The target was the sulfur reductase DrsE from Thermoprotei.

Target sequence: MYRIVVQINDAEKLASSLNSVINLRNDLQDAEIEVVFHQSAIKALLKNGNFVNTINDLISHRITVVGCRNSLNSQRLTEDMLLQGVKVVQAGVGEIVRKQAEGWIYLKL

Starting minibinder sequence: SSEAEREMLQADIREAFIEARELGKSNQQTFELIMMIFIDDDEEEKREAVAARFKKEEGRVGSDEELLERILKVFEENS

Folding the sequences together gives this model.
Amino acid sequence: MYRIVVQINDAEKLASSLNSVINLRNDLQDAEIEVVFHQSAIKALLKNGNFVNTINDLISHRITVVGCRNSLNSQRLTEDMLLQGVKVVQAGVGEIVRKQAEGWIYLKL
Amino acid sequence: SSEAEREMLQADIREAFIEARELGKSNQQTFELIMMIFIDDDEEEKREAVAARFKKEEGRVGSDEELLERILKVFEENS
């Protein structure tokens, strides 16, 4: 029923941002949810990061997890460092704009 | 706050701009989308300053390239 695109961009807020995504999934079981990580928040998607279990849990609960290649490049990271199941787009902000144009609800968490 | 962070912001603004224009968004819609993406909800003074600066300069834009340069300049001046 709802289609929701979520922007997460701040590594320092990751714990609260991810908790909000979990709450969103729990409250809206039928929603289609895509979460776009960019800027410093790209670190959440690393295989060796602090949020591996959380990101894997999001994916297992039908949340599409998207990383930004431009953010990886600016952090001197590579796509092969990301968790399995993460999708990558060239520009996370472009993905957010496209989803809004398709009628997705935009949340900045 | 480094040159790399500035360059990343400019590149991200450019990508959001390109996508909005490909989708046919107006000058004002494009600018509002960019503000929403790049200015946090608790930065109201920054949003007002950026919006006021953009409105002052909007009337002379003839091309997408000029609009993009205007937006980049406004964000840089208020960073």

Every structure and effect on binding described here is a computed prediction, plausible but never measured.

The first design carried the mutation E58->V in the binder's third helix, where the glutamate had no lasting contact with the target. Predicted binding was essentially unchanged, and the starting sequence remained the working design. The valine did not engage the target either, which probably explains why removing the charge mattered so little.

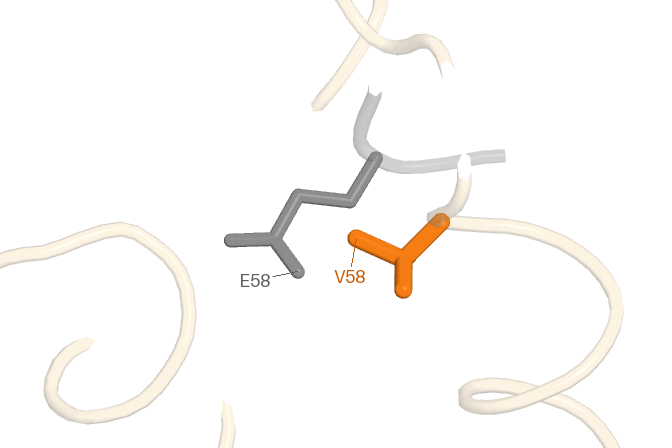
E58->V, with the old side chain in gray and the new in orange; target residues, blue in these close-ups, are too distant to be drawn here. In every panel, a dashed line is a polar contact in that particular model; some don't hold up in repeat predictions, and the text doesn't count them.

In the first helix, A16->I enlarged an alanine that rested against target V93. The mutation was predicted to strengthen binding and entered the working design. The isoleucine kept the contact with V93 and also reached target V97. Elsewhere, binder M36 gained a backbone hydrogen bond to target K108, while binder I37 and F38 lost their packing against target I96 and V93, respectively. The likely benefit was fuller coverage of the valines, which lie a helical turn apart and form a nonpolar patch too wide for alanine's methyl group.

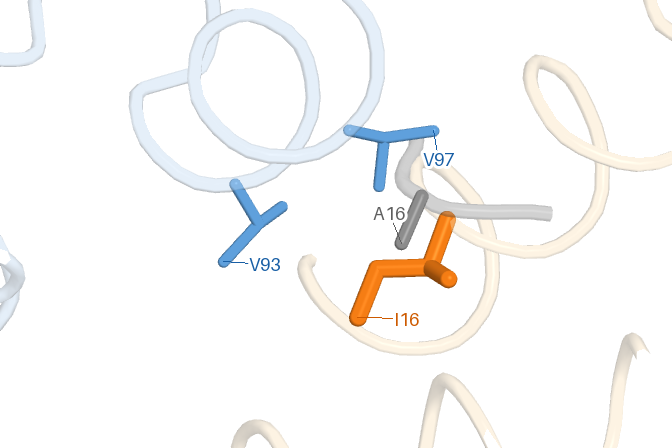
A16->I beside target V93 and V97.

R70->Y replaced an arginine in the binder's fourth helix that made no consistent contact with the target. The predicted effect was neutral, and the mutation was not kept. The tyrosine also stayed out of the interface, so its ring presumably had nothing to contribute there.

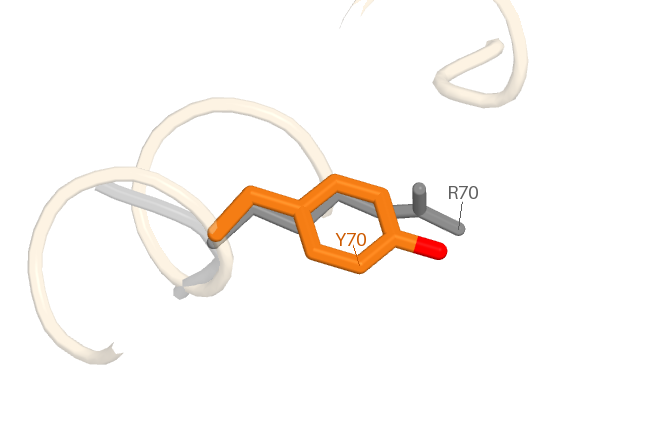
R70->Y, with no target residue near enough to be shown.

The next design shortened a side chain in the second helix through I37->V. The isoleucine had made backbone hydrogen bonds with target Q7 and K108. Binding was predicted to weaken, so I37 stayed. The valine preserved those bonds and packed against target V93, while binder M8 shifted from target Q39 to N70 and binder E15 formed a salt bridge with target R98. These contacts do not readily explain the loss, although a side chain one carbon smaller may have filled the space less well.

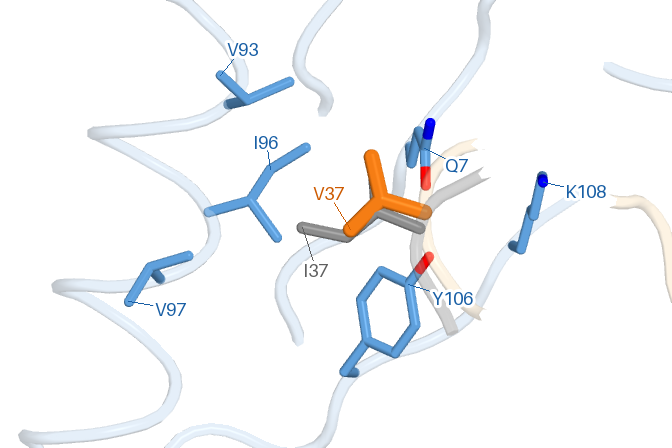
I37->V among target Q7, V93, I96, V97, Y106 and K108.

E19->Y and D40->Q were made together. In the first helix, E19 lay against target G94 and V97 and formed a salt bridge with R98. D40, in the loop after the second helix, paired with target K13 and K108. The predicted effect was strongly negative, and both acids were retained. The variant could not be placed reliably on the target, leaving its contacts unknown. Depriving the target's basic residues of their partners was a plausible cause, but the loss could not be assigned to either mutation alone.

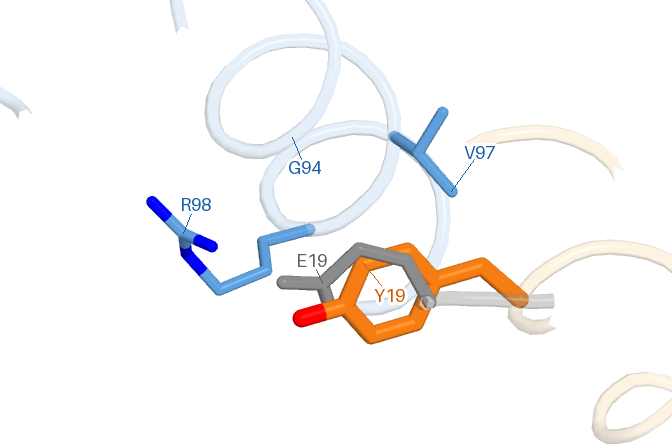
E19->Y with target G94, V97 and R98.

I16->L exchanged the binder's isoleucine, which covered target V93 and V97, for its isomer. This was predicted to weaken binding, and the working design kept I16. Leucine touched the same valines, and binder F38 even regained its packing against V93, so the contacts gave no clear explanation. Shape may have been responsible: isoleucine branches closer to the backbone and perhaps fitted this patch more closely than either leucine or the small alanine.

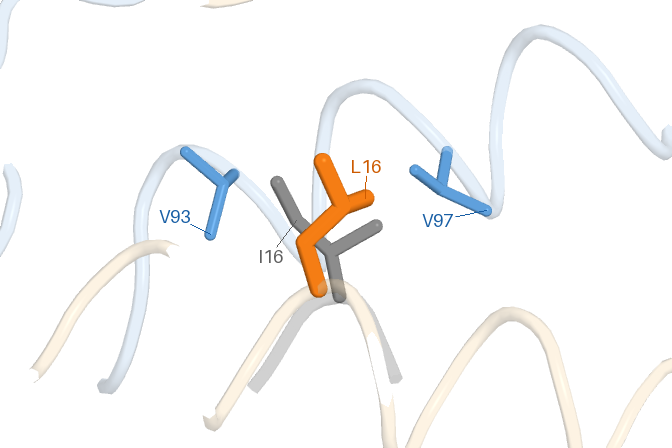
I16->L next to target V93 and V97.

Another design combined L33->F and M36->R in the second helix. L33 had leaned on target V97, while M36 packed against target Y106 and made a backbone hydrogen bond with K108. The pair was predicted to weaken binding greatly and was dropped. All of those contacts survived, and F33 additionally reached target Q100, so no missing interaction accounted for the result. The rigid ring may have crowded the interface, or the arginine may have brought an unwelcome positive charge near target K108.

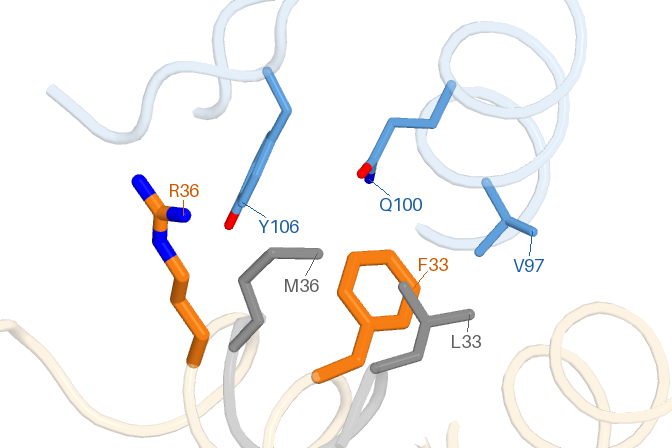
L33->F and M36->R with target V97, Q100 and Y106.

I37->N put a polar amide in place of the isoleucine that was linked by backbone hydrogen bonds to target Q7 and K108. Its predicted effect was large and negative, and I37 remained. No dependable bound arrangement emerged for the variant. Since asparagine can make the same backbone bonds, the side chain was the likely problem. Near target V93 and I96, an amide would give up its bonds to water with little in return.

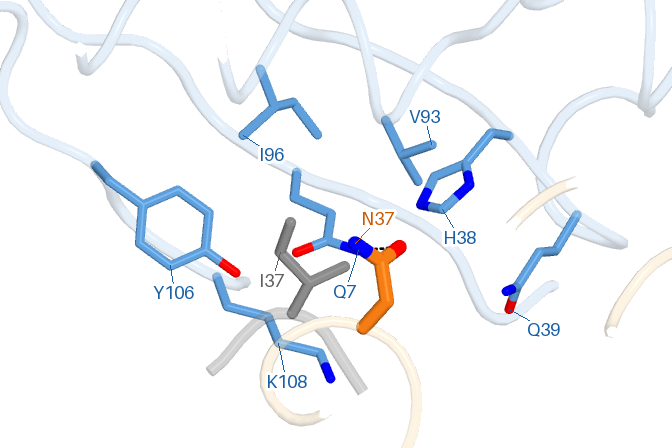
I37->N amid target Q7, H38, Q39, V93, I96, Y106 and K108.

D12->S and L23->K altered the first helix at separate points. D12 had hydrogen-bonded to target Q39 and touched V93, and L23 had rested on target A101. Together the mutations were predicted to weaken binding sharply, and neither was adopted. The binder's position became too uncertain for new contacts to be read. Serine may have been too short to stand in for aspartate, or a charged lysine may have suited the nonpolar A101 poorly; this design did not separate the possibilities.

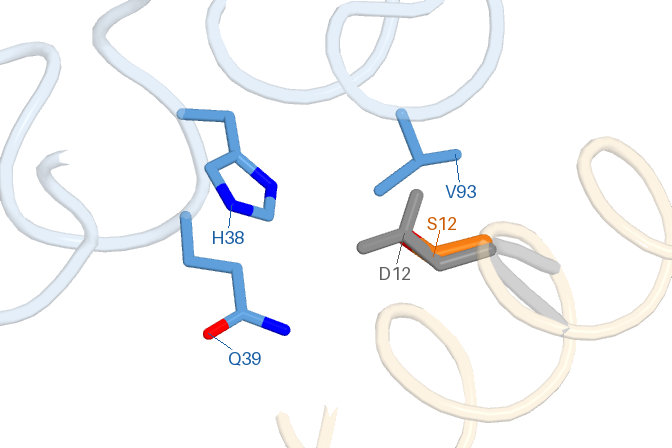
D12->S near target H38, Q39 and V93, with the variant superimposed on the earlier design's pose.

In the binder's loop, D40->Y replaced the aspartate that formed salt bridges with target K13 and K108. The predicted effect was negative, which left D40 in place. Tyrosine lay against the same lysines and hydrogen-bonded to target N9, but binder M36 and I39 lost their backbone hydrogen bonds to K108. A neutral ring apparently could not make up for the charge pairing, and its bulk may have displaced the neighboring backbone.

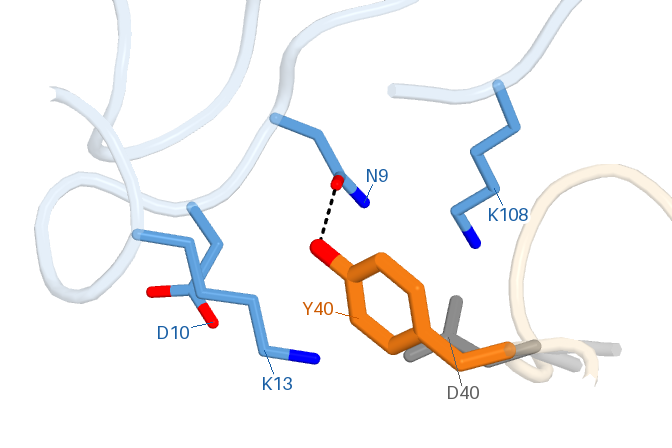
D40->Y with target N9, D10, K13 and K108.

M8->E introduced an acid early in the first helix, where methionine had been touching target Q39 and S74. It was predicted to strengthen binding greatly and joined I16 in the working design. The glutamate kept those contacts, extended to target S71 and formed hydrogen bonds with S71 and S74. Binder A4 also settled against S74. This part of the target is polar, and the gain probably arose because a carboxylate accepts hydrogen bonds from serine hydroxyls far more readily than methionine does.

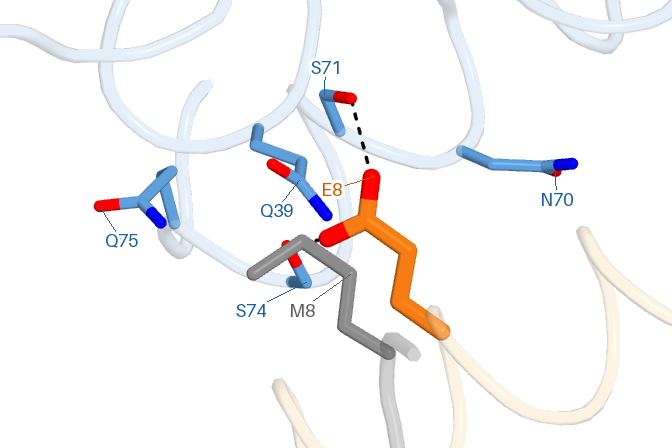
M8->E beside target Q39, N70, S71, S74 and Q75.

One helical turn along, D12->L substituted a nonpolar side chain for the aspartate lying against target V93. Binding was predicted to be much weaker, and D12 was retained. The variant had no trustworthy placement on the target. Although V93 is nonpolar, target H38, Q39 and N70 are also close, and the aspartate had hydrogen-bonded to Q39 in an earlier working design. The site may therefore favor a carboxylate, a reading consistent with the design that contained D12->S.

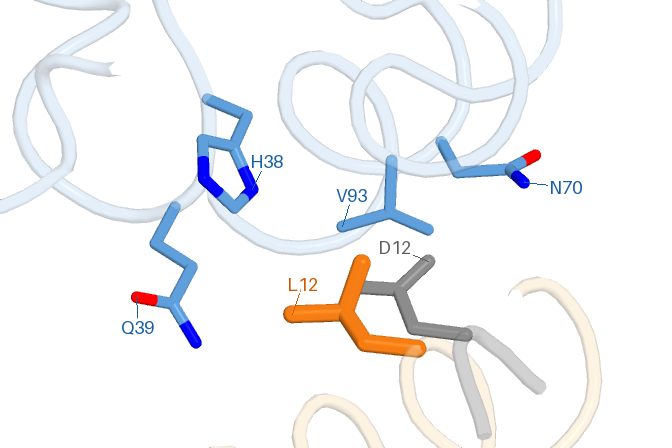
D12->L with target H38, Q39, N70 and V93.

I37->W and F38->H changed neighbors at the end of the second helix. I37 held its backbone hydrogen bonds with target Q7 and K108, whereas F38 only grazed target H38, Q39, V93 and K108. A strongly negative effect was predicted, and the working design stood. How this variant would sit on the target was unresolved. Tryptophan may have been too large for a position already sensitive to substitution, though the new histidine could also have contributed.

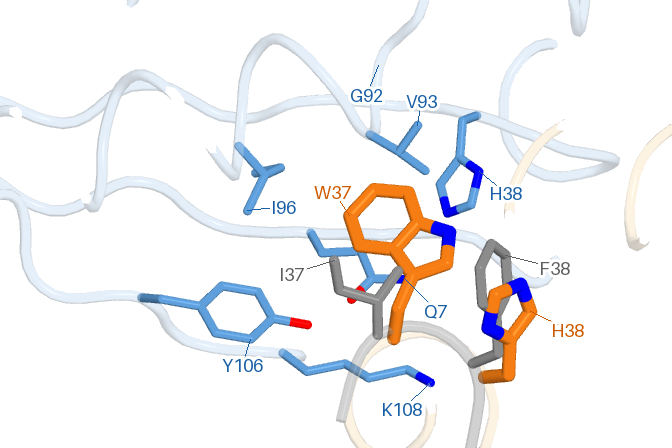
I37->W and F38->H among target Q7, H38, G92, V93, I96, Y106 and K108.

In the same helix, T30->S was paired with F38->L. T30 had no persistent target contact, and F38 sat at the margin of target H38, Q39, V93 and K108. The predicted effect was positive, and both mutations were carried forward. S30 remained out of contact, and L38 merely brushed target Q39, V93 and K108. The gains appeared nearby, as binder I37 packed against target V93 and I96 and binder D40 hydrogen-bonded to target N9. The smaller leucine may have let this segment settle closer, but neither mutation was examined alone.

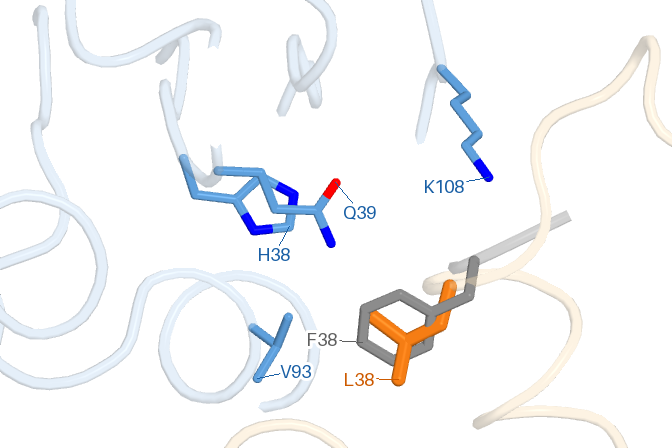
F38->L near target H38, Q39, V93 and K108.

I39->R placed a positive charge in the binder's loop, at a residue that made a backbone hydrogen bond with target K108. The mutation was predicted to weaken binding and was set aside. That bond persisted, but binder D40 lost its hydrogen bond to target N9 and was no longer close to the like charge of target D10. Any relief from repulsion was apparently outweighed, perhaps by a shift in the loop or by the arginine's proximity to K108.

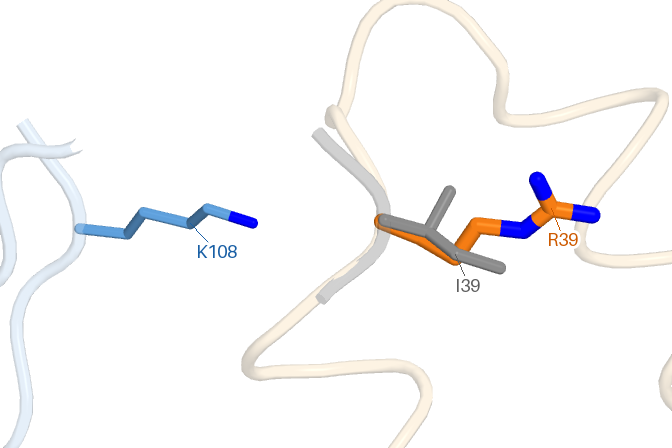
I39->R beside target K108.

I39->N gave the same position, with its backbone bond to target K108, a small neutral amide. Here too the predicted effect was negative, and I39 was kept. The backbone bond again survived and binder D40 again moved clear of target D10, but binder D42 lost a salt bridge with target K13. Because both a charged and a neutral replacement disturbed neighboring contacts, the branched, nonpolar isoleucine probably helped to hold the loop in shape.

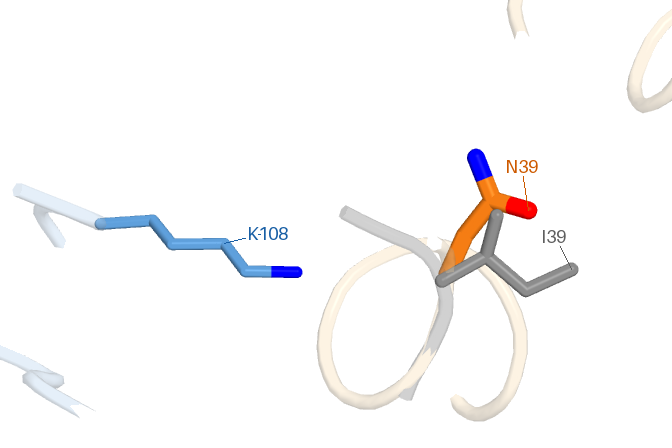
I39->N beside target K108.

L33->Q and M36->E brought polar side chains into the second helix. L33 had contacted target V97, and M36 had lain against target Y106 with a backbone hydrogen bond to K108. Predicted binding stayed about level, and the working design was unchanged. The new residues preserved those contacts and each hydrogen-bonded to target Q100. Binder D41 gained a salt bridge with target K108, while binder I37 lost its backbone bond to that lysine. Gains and losses may have cancelled. Compared with F33 and R36, this pair suggested that the region accepted polarity more easily than added bulk or positive charge.

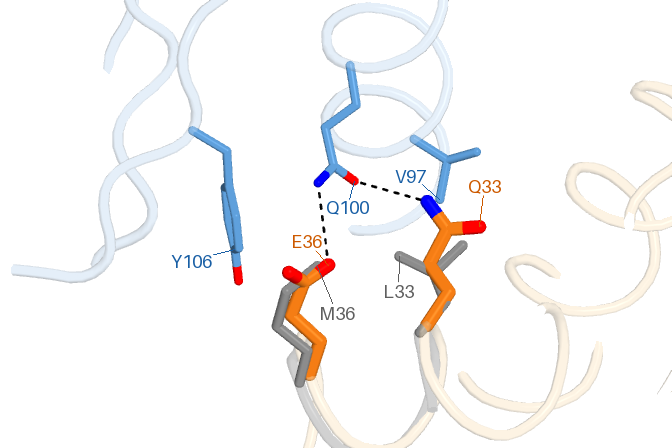
L33->Q and M36->E with target V97, Q100 and Y106.

The best design overall carried A16->I, M8->E, T30->S and F38->L. It was predicted to bind much more strongly than the starting minibinder, and its interface was modelled with confidence.

Final sequence: SSEAEREELQADIREIFIEARELGKSNQQSFELIMMILIDDDEEEKREAVAARFKKEEGRVGSDEELLERILKVFEENS

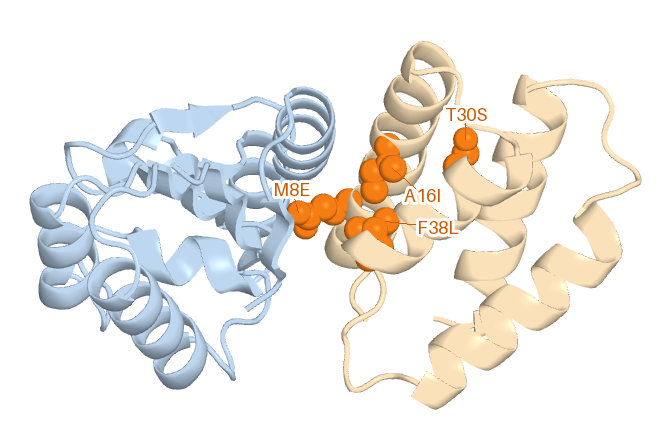
The whole final complex, with the target in pale blue, the binder in pale orange and the side chains that differ from the start as orange spheres.

The predictions favored a binder that covered the nonpolar patch of target V93, I96 and V97 with closely fitted aliphatic side chains. Isoleucine was preferred to alanine or leucine at binder position 16. It was also preferred to valine or asparagine at position 37, which made backbone hydrogen bonds with target Q7 and K108. Leucine at binder position 38 was favored in combination with serine at 30, and isoleucine at 39 fared better than either polar replacement. Binder L23, L33 and M36 extended the packing to target A101, V97 and Y106, although Q33 and E36 together served about as well as L33 and M36.

Around that patch, the predictions favored acidic side chains. The clearest gain came from binder E8, which hydrogen-bonded to target S71 and S74 and to the backbone of Q39. Binder D12 sat where target V93 met polar neighbors, binder E15 and E19 paired with target R98, and binder D40 and D42 met target K108 and K13, respectively. The changes to avoid included leucine at binder position 12 and tyrosine at 40, along with the combinations Y19 with Q40, S12 with K23, F33 with R36, and W37 with H38. The mutations at binder positions 58 and 70, away from the interface, made no appreciable difference to predicted binding.